# Side-chain edits in a minibinder against a mite transglutaminase domain

The binder covers a stretch of β-strands and adjoining loops on the transglutaminase C-terminal domain-containing protein of Leptotrombidium deliense. Hydrophobic side chains mingle with charged ones across this surface. The 92-residue starting design pairs its first strand with a target strand and lays its second helix across the neighbouring face.

Target sequence: MRTISIEAVMLLGETIYRVDERIFLKTSELLILAPKAVKYNSKFNVIVKFKNPLNQTLKNCRISAEGIGIKRKVVKLSDVTASATEKITLRLSSKHYGLETIVITLHNDLLKEIVGHVHVQVKGQKRNKIVMYKKSNKGLPSSVTTAMR

Starting design: RRRVVDVRFRLDDDPRDVRTARIRVASRREFLRAMLELLGRFSARAFGVPFDPAEYSLDNPPEVVSPNGLPGREDLAAFERIWREFDEAERR

A model of the two together, with the target as the first chain:
Amino acid sequence: MRTISIEAVMLLGETIYRVDERIFLKTSELLILAPKAVKYNSKFNVIVKFKNPLNQTLKNCRISAEGIGIKRKVVKLSDVTASATEKITLRLSSKHYGLETIVITLHNDLLKEIVGHVHVQVKGQKRNKIVMYKKSNKGLPSSVTTAMR
Amino acid sequence: RRRVVDVRFRLDDDPRDVRTARIRVASRREFLRAMLELLGRFSARAFGVPFDPAEYSLDNPPEVVSPNGLPGREDLAAFERIWREFDEAERR
């Protein structure tokens, strides 16, 4: 959250009158709803809700979803008009046993990137997860990727 | 009757980023529009995102303040408090 300080001074006859104020800047956050637990390699829904905090249309909008066991998914959205709330349902599956962290990013021209995440327990067979050493390591979960396009 | 108001905007985490202006306004609505214009110019420079004050709705402001400089309901309320303080000063 960034703060802007405002000093306003009015001339009132022979005196001056000073008022100090502050305004705060905070990003709209993603609301992400997902099942607490899912079966290995089974489809499940992730609901992403977002309110456009601007009095301008957001253009070139898309949502991406990633995670260790998640094949990266990108969904292009229609423009999000001023103050509108969008609700998007993503259909995902995970090939990572245990705690899957799904990173959701809303990309757009004005706000750039709004990032959120959700945790899902992936259940199934308990042993010999040989796949763990293969090409499933595309992209690390990135908590500092807000500048990526 | 027009009020002459000197305004200074400053980022708290970068105090060298300052914008000042003198505005002349005759009503609450003129004051709010002038403040929005100043904020828009300040945020465009500070954050690099264009802001068109003419597209901003005073009657239905966004609920959440934008990090790109678009004011939310709380920011508009701050401008309204300034105006109320000026009104109270004139009534005395």

All structures and binding effects here, however plausible, are computed rather than measured. Each variant is built on and compared with the baseline, the best design so far. Residues belong to the binder unless marked as the target's.

## 1. Asp12→Ala

The predicted effect of Asp12→Ala is neutral. This loop residue loses a hydrogen bond to target Ser5 and a salt bridge to target Arg22, but keeps its backbone bond and packing with target Thr3. The polar side-chain contacts therefore seem dispensable. The baseline is unchanged.

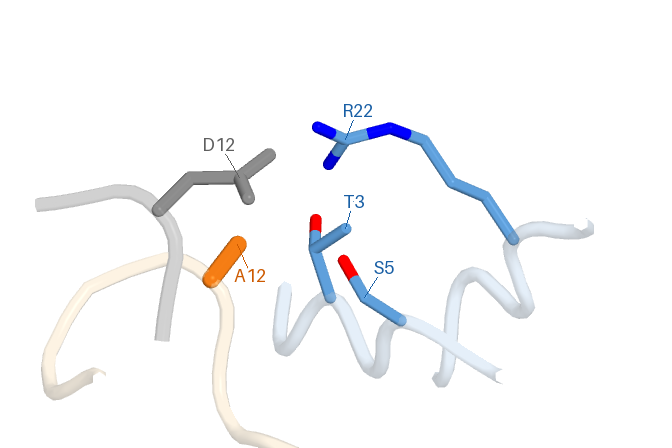
Asp12→Ala beside target Thr3, Ser5 and Arg22, with the old side chain gray, the new one orange and target residues blue. Here and below, any dashes link polar atoms that lie close in one sampled model; the text goes by what most predictions agree on, which may be fewer bonds.

## 2. Pro50→Ser and Arg81→Tyr

With Pro50→Ser and Arg81→Tyr, affinity is expected to stay about the same. In the second helix, tyrosine gives up arginine's salt bridge to target Glu21 while packing against target Val19 and Glu21, perhaps an even trade. Ser50, in a loop, only grazes the target. Neither edit is kept.

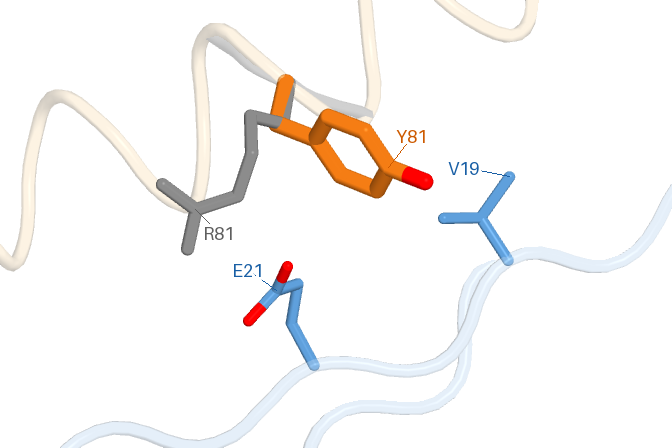
Arg81→Tyr near target Val19 and Glu21, with the old binder superposed on the new pose.

## 3. Phe86→Met and Glu90→Leu

The variant combining Phe86→Met and Glu90→Leu matches the baseline in silico. Phe86 spans target Ala8, Met10, Tyr17 and Val19, whereas methionine retains only target Met10. One helical turn away, Leu90 adds target Met10 to the existing contact with target Leu12, possibly compensating. The baseline stands.

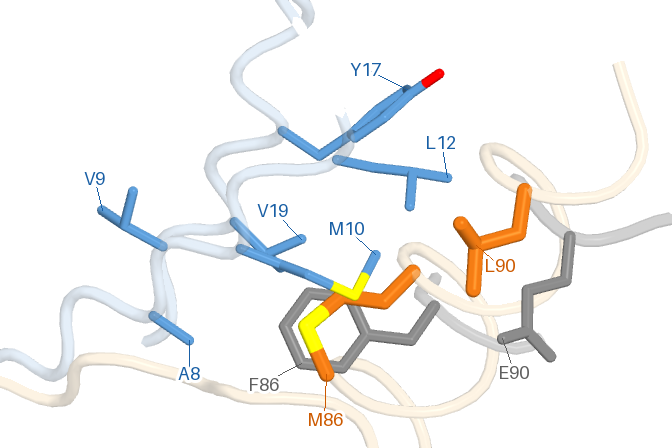
Phe86→Met and Glu90→Leu among target Ala8, Val9, Met10, Leu12, Tyr17 and Val19.

## 4. Val5→Lys and Pro50→His

Val5→Lys with Pro50→His leaves predicted affinity essentially unchanged. On the first strand, lysine loses valine's contact with target Ala8 but still meets target Met10, presumably through its aliphatic stem. Position 50 has no stable contact before or after. Both edits are dropped.

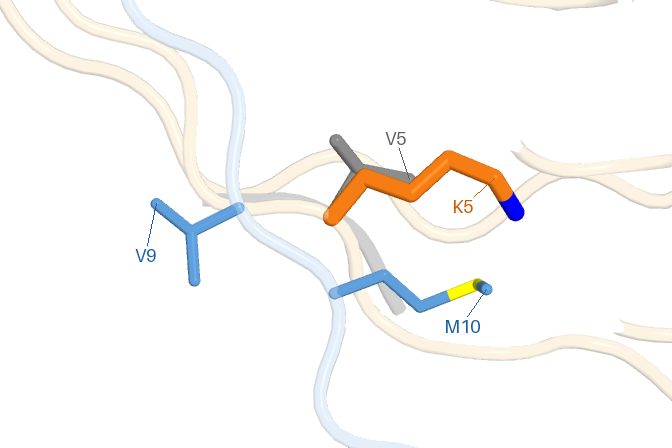
Val5→Lys beside target Val9 and Met10, with the old binder superposed on the new pose.

## 5. Leu70→Tyr and Gly72→Glu

Together, Leu70→Tyr and Gly72→Glu outperform the baseline in silico. Both lie in the fourth strand, where leucine only brushed the target and glycine made no lasting contact. Tyr70 forms a backbone hydrogen bond with target Lys26 and packs against target Lys26, Ser28 and Pro53. Glu72 also rests against that lysine, whose charge it complements. Engaging this loop probably explains the gain, though the credit cannot be divided. This variant becomes the baseline.

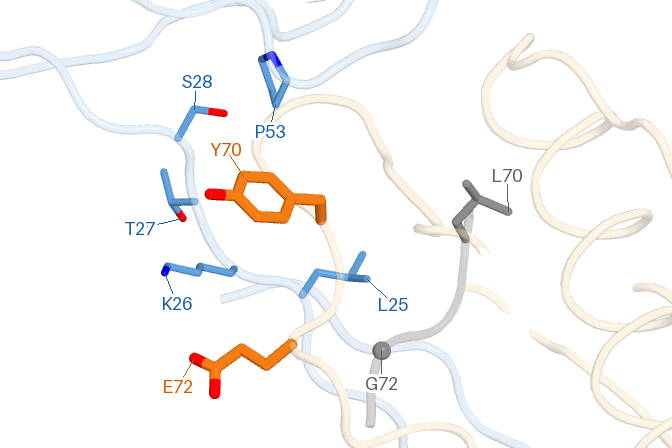
Leu70→Tyr and Gly72→Glu along target Leu25 to Ser28 and Pro53, with the old binder superposed on the new pose.

## 6. Pro71→Phe

Pro71→Phe is expected to enhance affinity. Proline touches target Leu25, while the larger aromatic ring reaches target Ile23. Phenylalanine plausibly covers this hydrophobic patch better, and it suits a strand better than proline does. Nearby, Val64 gains packing on target Leu110, and Asn68 on target Thr27. The edit is carried forward.

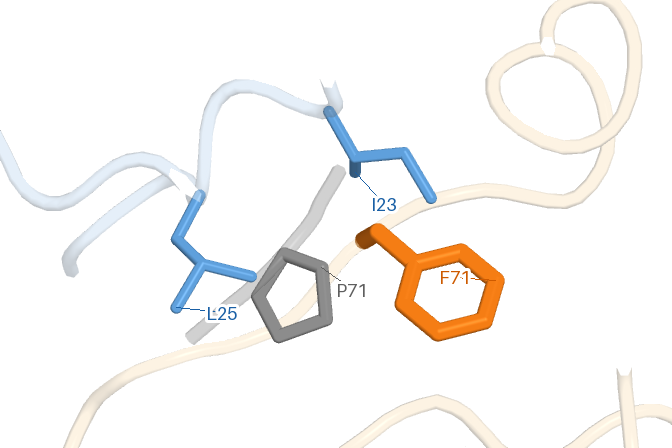
Pro71→Phe near target Ile23 and Leu25, with the old binder superposed on the new pose.

## 7. Val5→Phe and Tyr70→Asp

For Val5→Phe with Tyr70→Asp, the predicted effect is negative. Aspartate keeps the backbone bond to target Lys26 and hydrogen-bonds to target Thr27, but loses the ring's packing on target Pro53, Leu54 and Leu111. That lost nonpolar cover is a likely cause, although position 5 also changes partners, from target Ala8 to Met10. The baseline is retained.

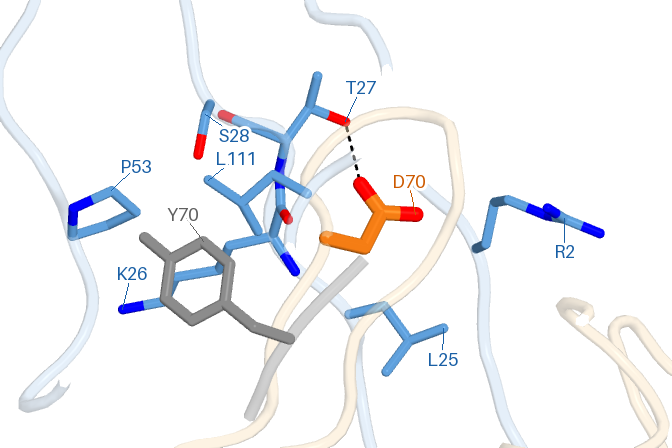
Tyr70→Asp amid target Arg2, Leu25 to Ser28, Pro53 and Leu111.

## 8. Ile82→Phe and Ala89→Ser

The variant carrying Ile82→Phe and Ala89→Ser underperforms by a wide margin in silico. From the second helix, isoleucine packs against target Ala8, Val19 and Glu21; phenylalanine keeps only target Val19, suggesting that the ring fits poorly. Ser89 preserves alanine's contact with target Tyr17, but is less favorable in a helix and may contribute. Both edits are discarded.

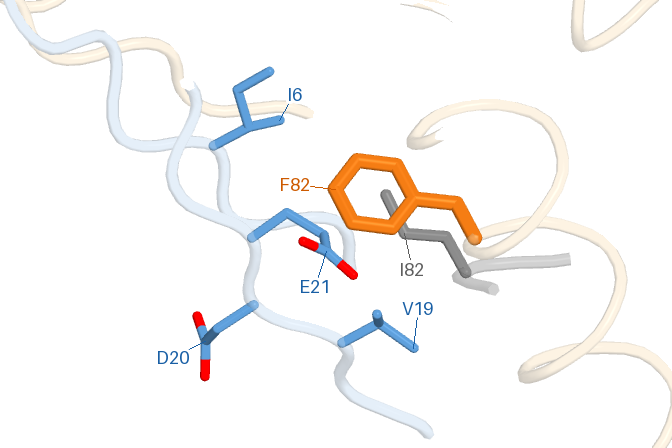
Ile82→Phe near target Ile6, Val19, Asp20 and Glu21, with the old binder superposed on the new pose.

## 9. Asp75→Phe and Ala89→Leu

Asp75→Phe plus Ala89→Leu is expected to reduce affinity. In the second helix, position 75 exchanges a salt bridge with target Lys26 for packing on target Ile4 and Ile23, while Leu89 still meets target Tyr17. The binder shifts on the target, and Val64 loses target Leu54. The added bulk may not repay the lost charge pair and altered seating. Neither edit is kept.

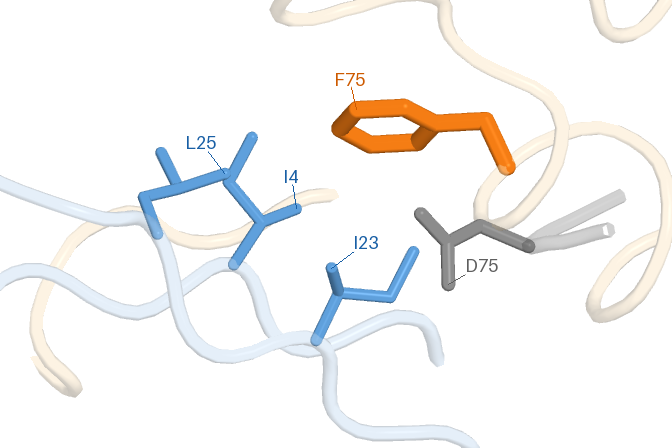
Asp75→Phe near target Ile4, Ile23 and Leu25, with the old binder superposed on the new pose.

## 10. Pro62→Val and Ser66→Ala

The predicted effect of Pro62→Val with Ser66→Ala is positive. Both sit in the third strand. Valine packs on target Leu54, where proline had no stable contact, and alanine gives up only a glancing contact with target Leu25. Elsewhere, Pro61 meets target Gln56 and Phe71 gains target Ile4 and Phe24, while Glu63 loses contacts. Better hydrophobic packing is a reasonable explanation, though neither edit is tested alone. The pair enters the baseline.

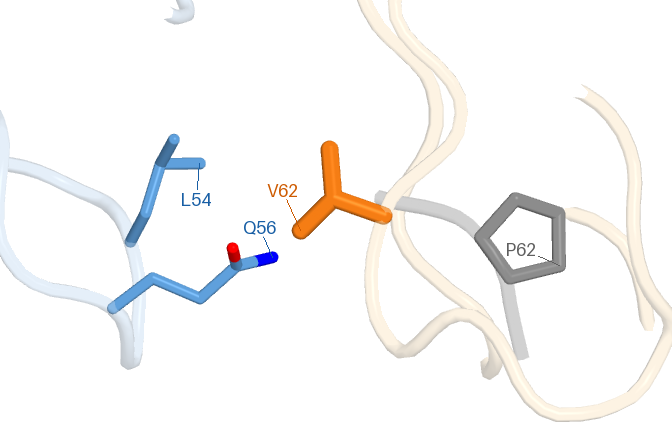
Pro62→Val beside target Leu54 and Gln56.

## 11. Asp17→Ala and Glu85→Arg

Combining Asp17→Ala with Glu85→Arg gives a variant that underperforms in silico. Position 17, in the second strand, stays clear of the target, and helical position 85 packs on target Val19 with either charge. These contacts do not explain the decline, although Pro61 and Val62 lose their target partners elsewhere. The baseline stands.

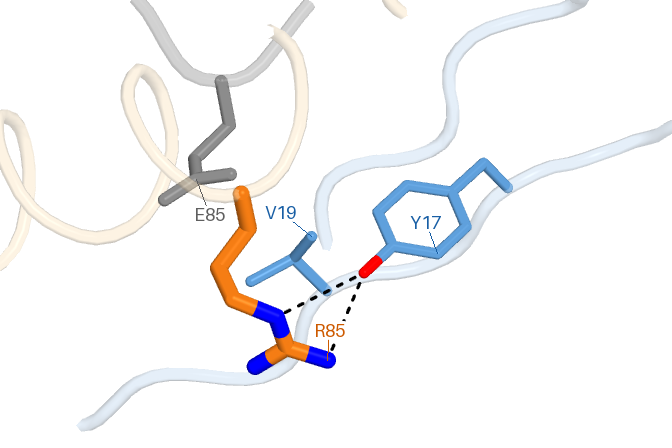
Glu85→Arg near target Tyr17 and Val19.

## 12. Ala78→Val and Glu85→Arg

Affinity is expected to fall with Ala78→Val and Glu85→Arg. Valine adds target Ile23 to alanine's contact with target Glu21, but its branched side chain is less suited to a helix. Arg85 still touches target Val19, while Asp12 switches its salt bridge from target Arg22 to Arg2. Both variants containing Arg85 decline, which casts suspicion on it without isolating it. The edits are dropped.

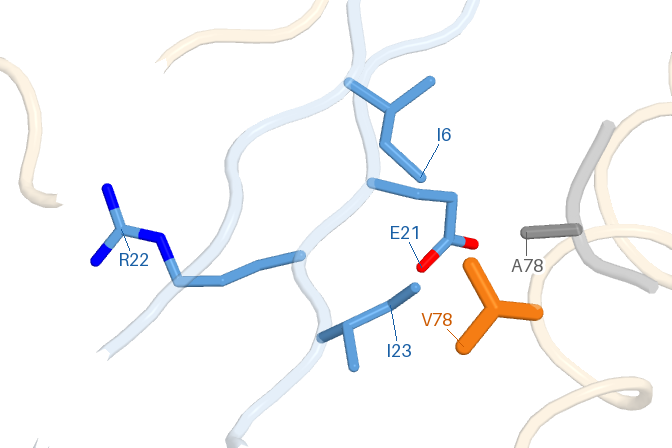
Ala78→Val among target Ile6, Glu21, Arg22 and Ile23.

## 13. Asn68→Gln and Arg92→Met

Asn68→Gln with Arg92→Met has a strongly negative predicted effect. From its loop, Asn68 packs on target Thr27, Ser28 and Ile114 and hydrogen-bonds to the backbones of target Ser28 and Leu111. Glutamine, one methylene longer, loses this network and only skims the surface. Terminal Arg92 had little contact to lose, so the evidence points toward position 68. The baseline is retained.

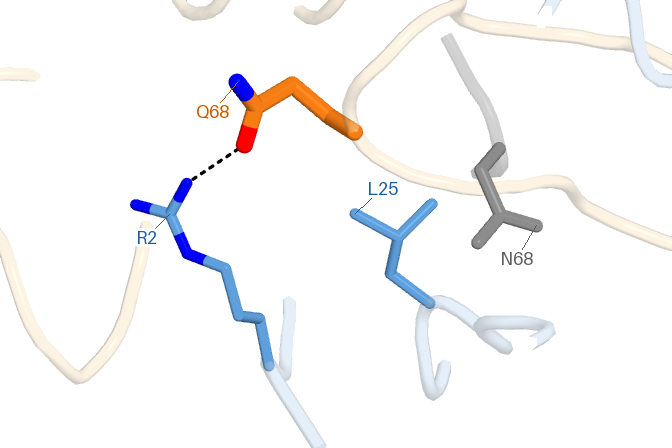
Asn68→Gln near target Arg2 and Leu25, with the old binder superposed on the new pose.

## 14. Val5→Ala and Arg10→Gln

With Val5→Ala and Arg10→Gln, the design underperforms in silico. On the first strand, alanine loses valine's packing on target Ala8, while Gln10 preserves the backbone bond to target Ser5. Asp12 again turns toward target Arg2. The cause is unclear, since earlier variants lost the target Ala8 contact or Asp12's polar contacts without penalty. Neither edit is adopted.

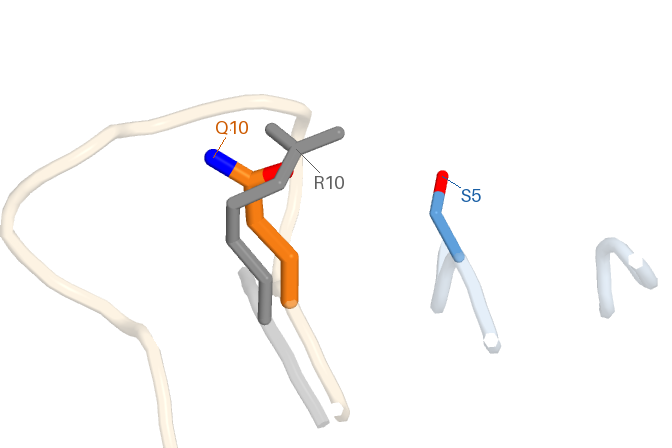
Arg10→Gln beside target Ser5, with the old binder superposed on the new pose.

## 15. Asp12→Arg and Ala78→Val

Asp12→Arg together with Ala78→Val is expected to reduce affinity. Arginine keeps the contacts with target Thr3 but places a positive charge near target Arg22. Because alanine was tolerated here, repulsion is a likelier cause than the missing salt bridge. Val78, which again reaches target Ile23, may share responsibility, and Phe71 loses target Ile4 and Phe24. The baseline is unchanged.

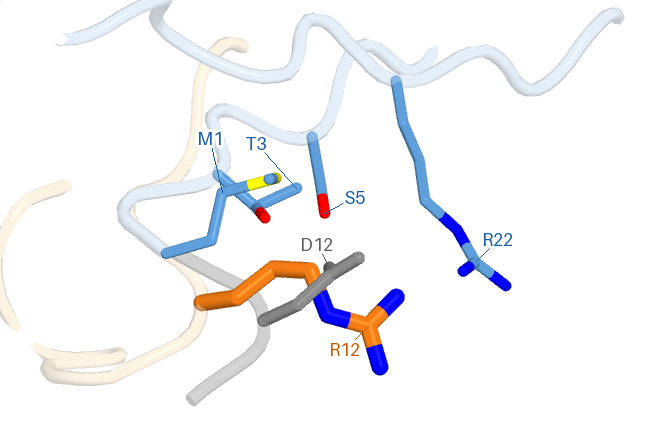
Asp12→Arg near target Met1, Thr3, Ser5 and Arg22.

## What the predictions favor

The best design is variant 10, which carries Pro62→Val, Ser66→Ala, Leu70→Tyr, Pro71→Phe and Gly72→Glu. It far outperforms the starting design in silico, and its interface is predicted with confidence.

Final design: RRRVVDVRFRLDDDPRDVRTARIRVASRREFLRAMLELLGRFSARAFGVPFDPAEYSLDNPVEVVAPNGYFEREDLAAFERIWREFDEAERR

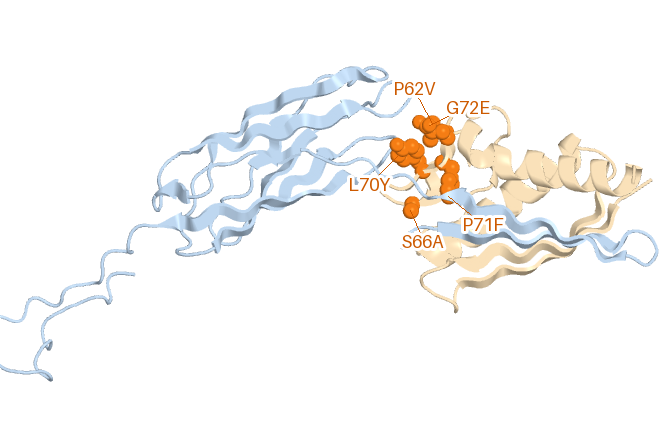
The final complex, with the target pale blue, the binder pale orange and side chains that differ from the start as orange spheres.

The predictions favor a binder that pairs its backbone with target Thr3, Ser5, Glu7 and Val9, and also grips the loop around target Lys26. That grip uses an aromatic at position 70 against target Pro53, Leu54 and Leu111, and another at 71 over target Ile4 and Ile23 to Leu25. Acidic side chains at 72 and 75 pair with target Lys26, a compact hydrophobic residue at 62 meets target Leu54, and the short amide of Asn68 hydrogen-bonds to the target backbone. On the second helix, Ile82 and Phe86 cover the patch around target Ala8 and Val19, although methionine at 86 is tolerated alongside Leu90.

The changes to avoid are inferred from paired edits. The strongest warnings concern a longer side chain at 68 and an aromatic at 82. Aspartate at 70, phenylalanine at 75, valine at 78 and arginine at 12 or 85 also appear only in variants with lower predicted affinity.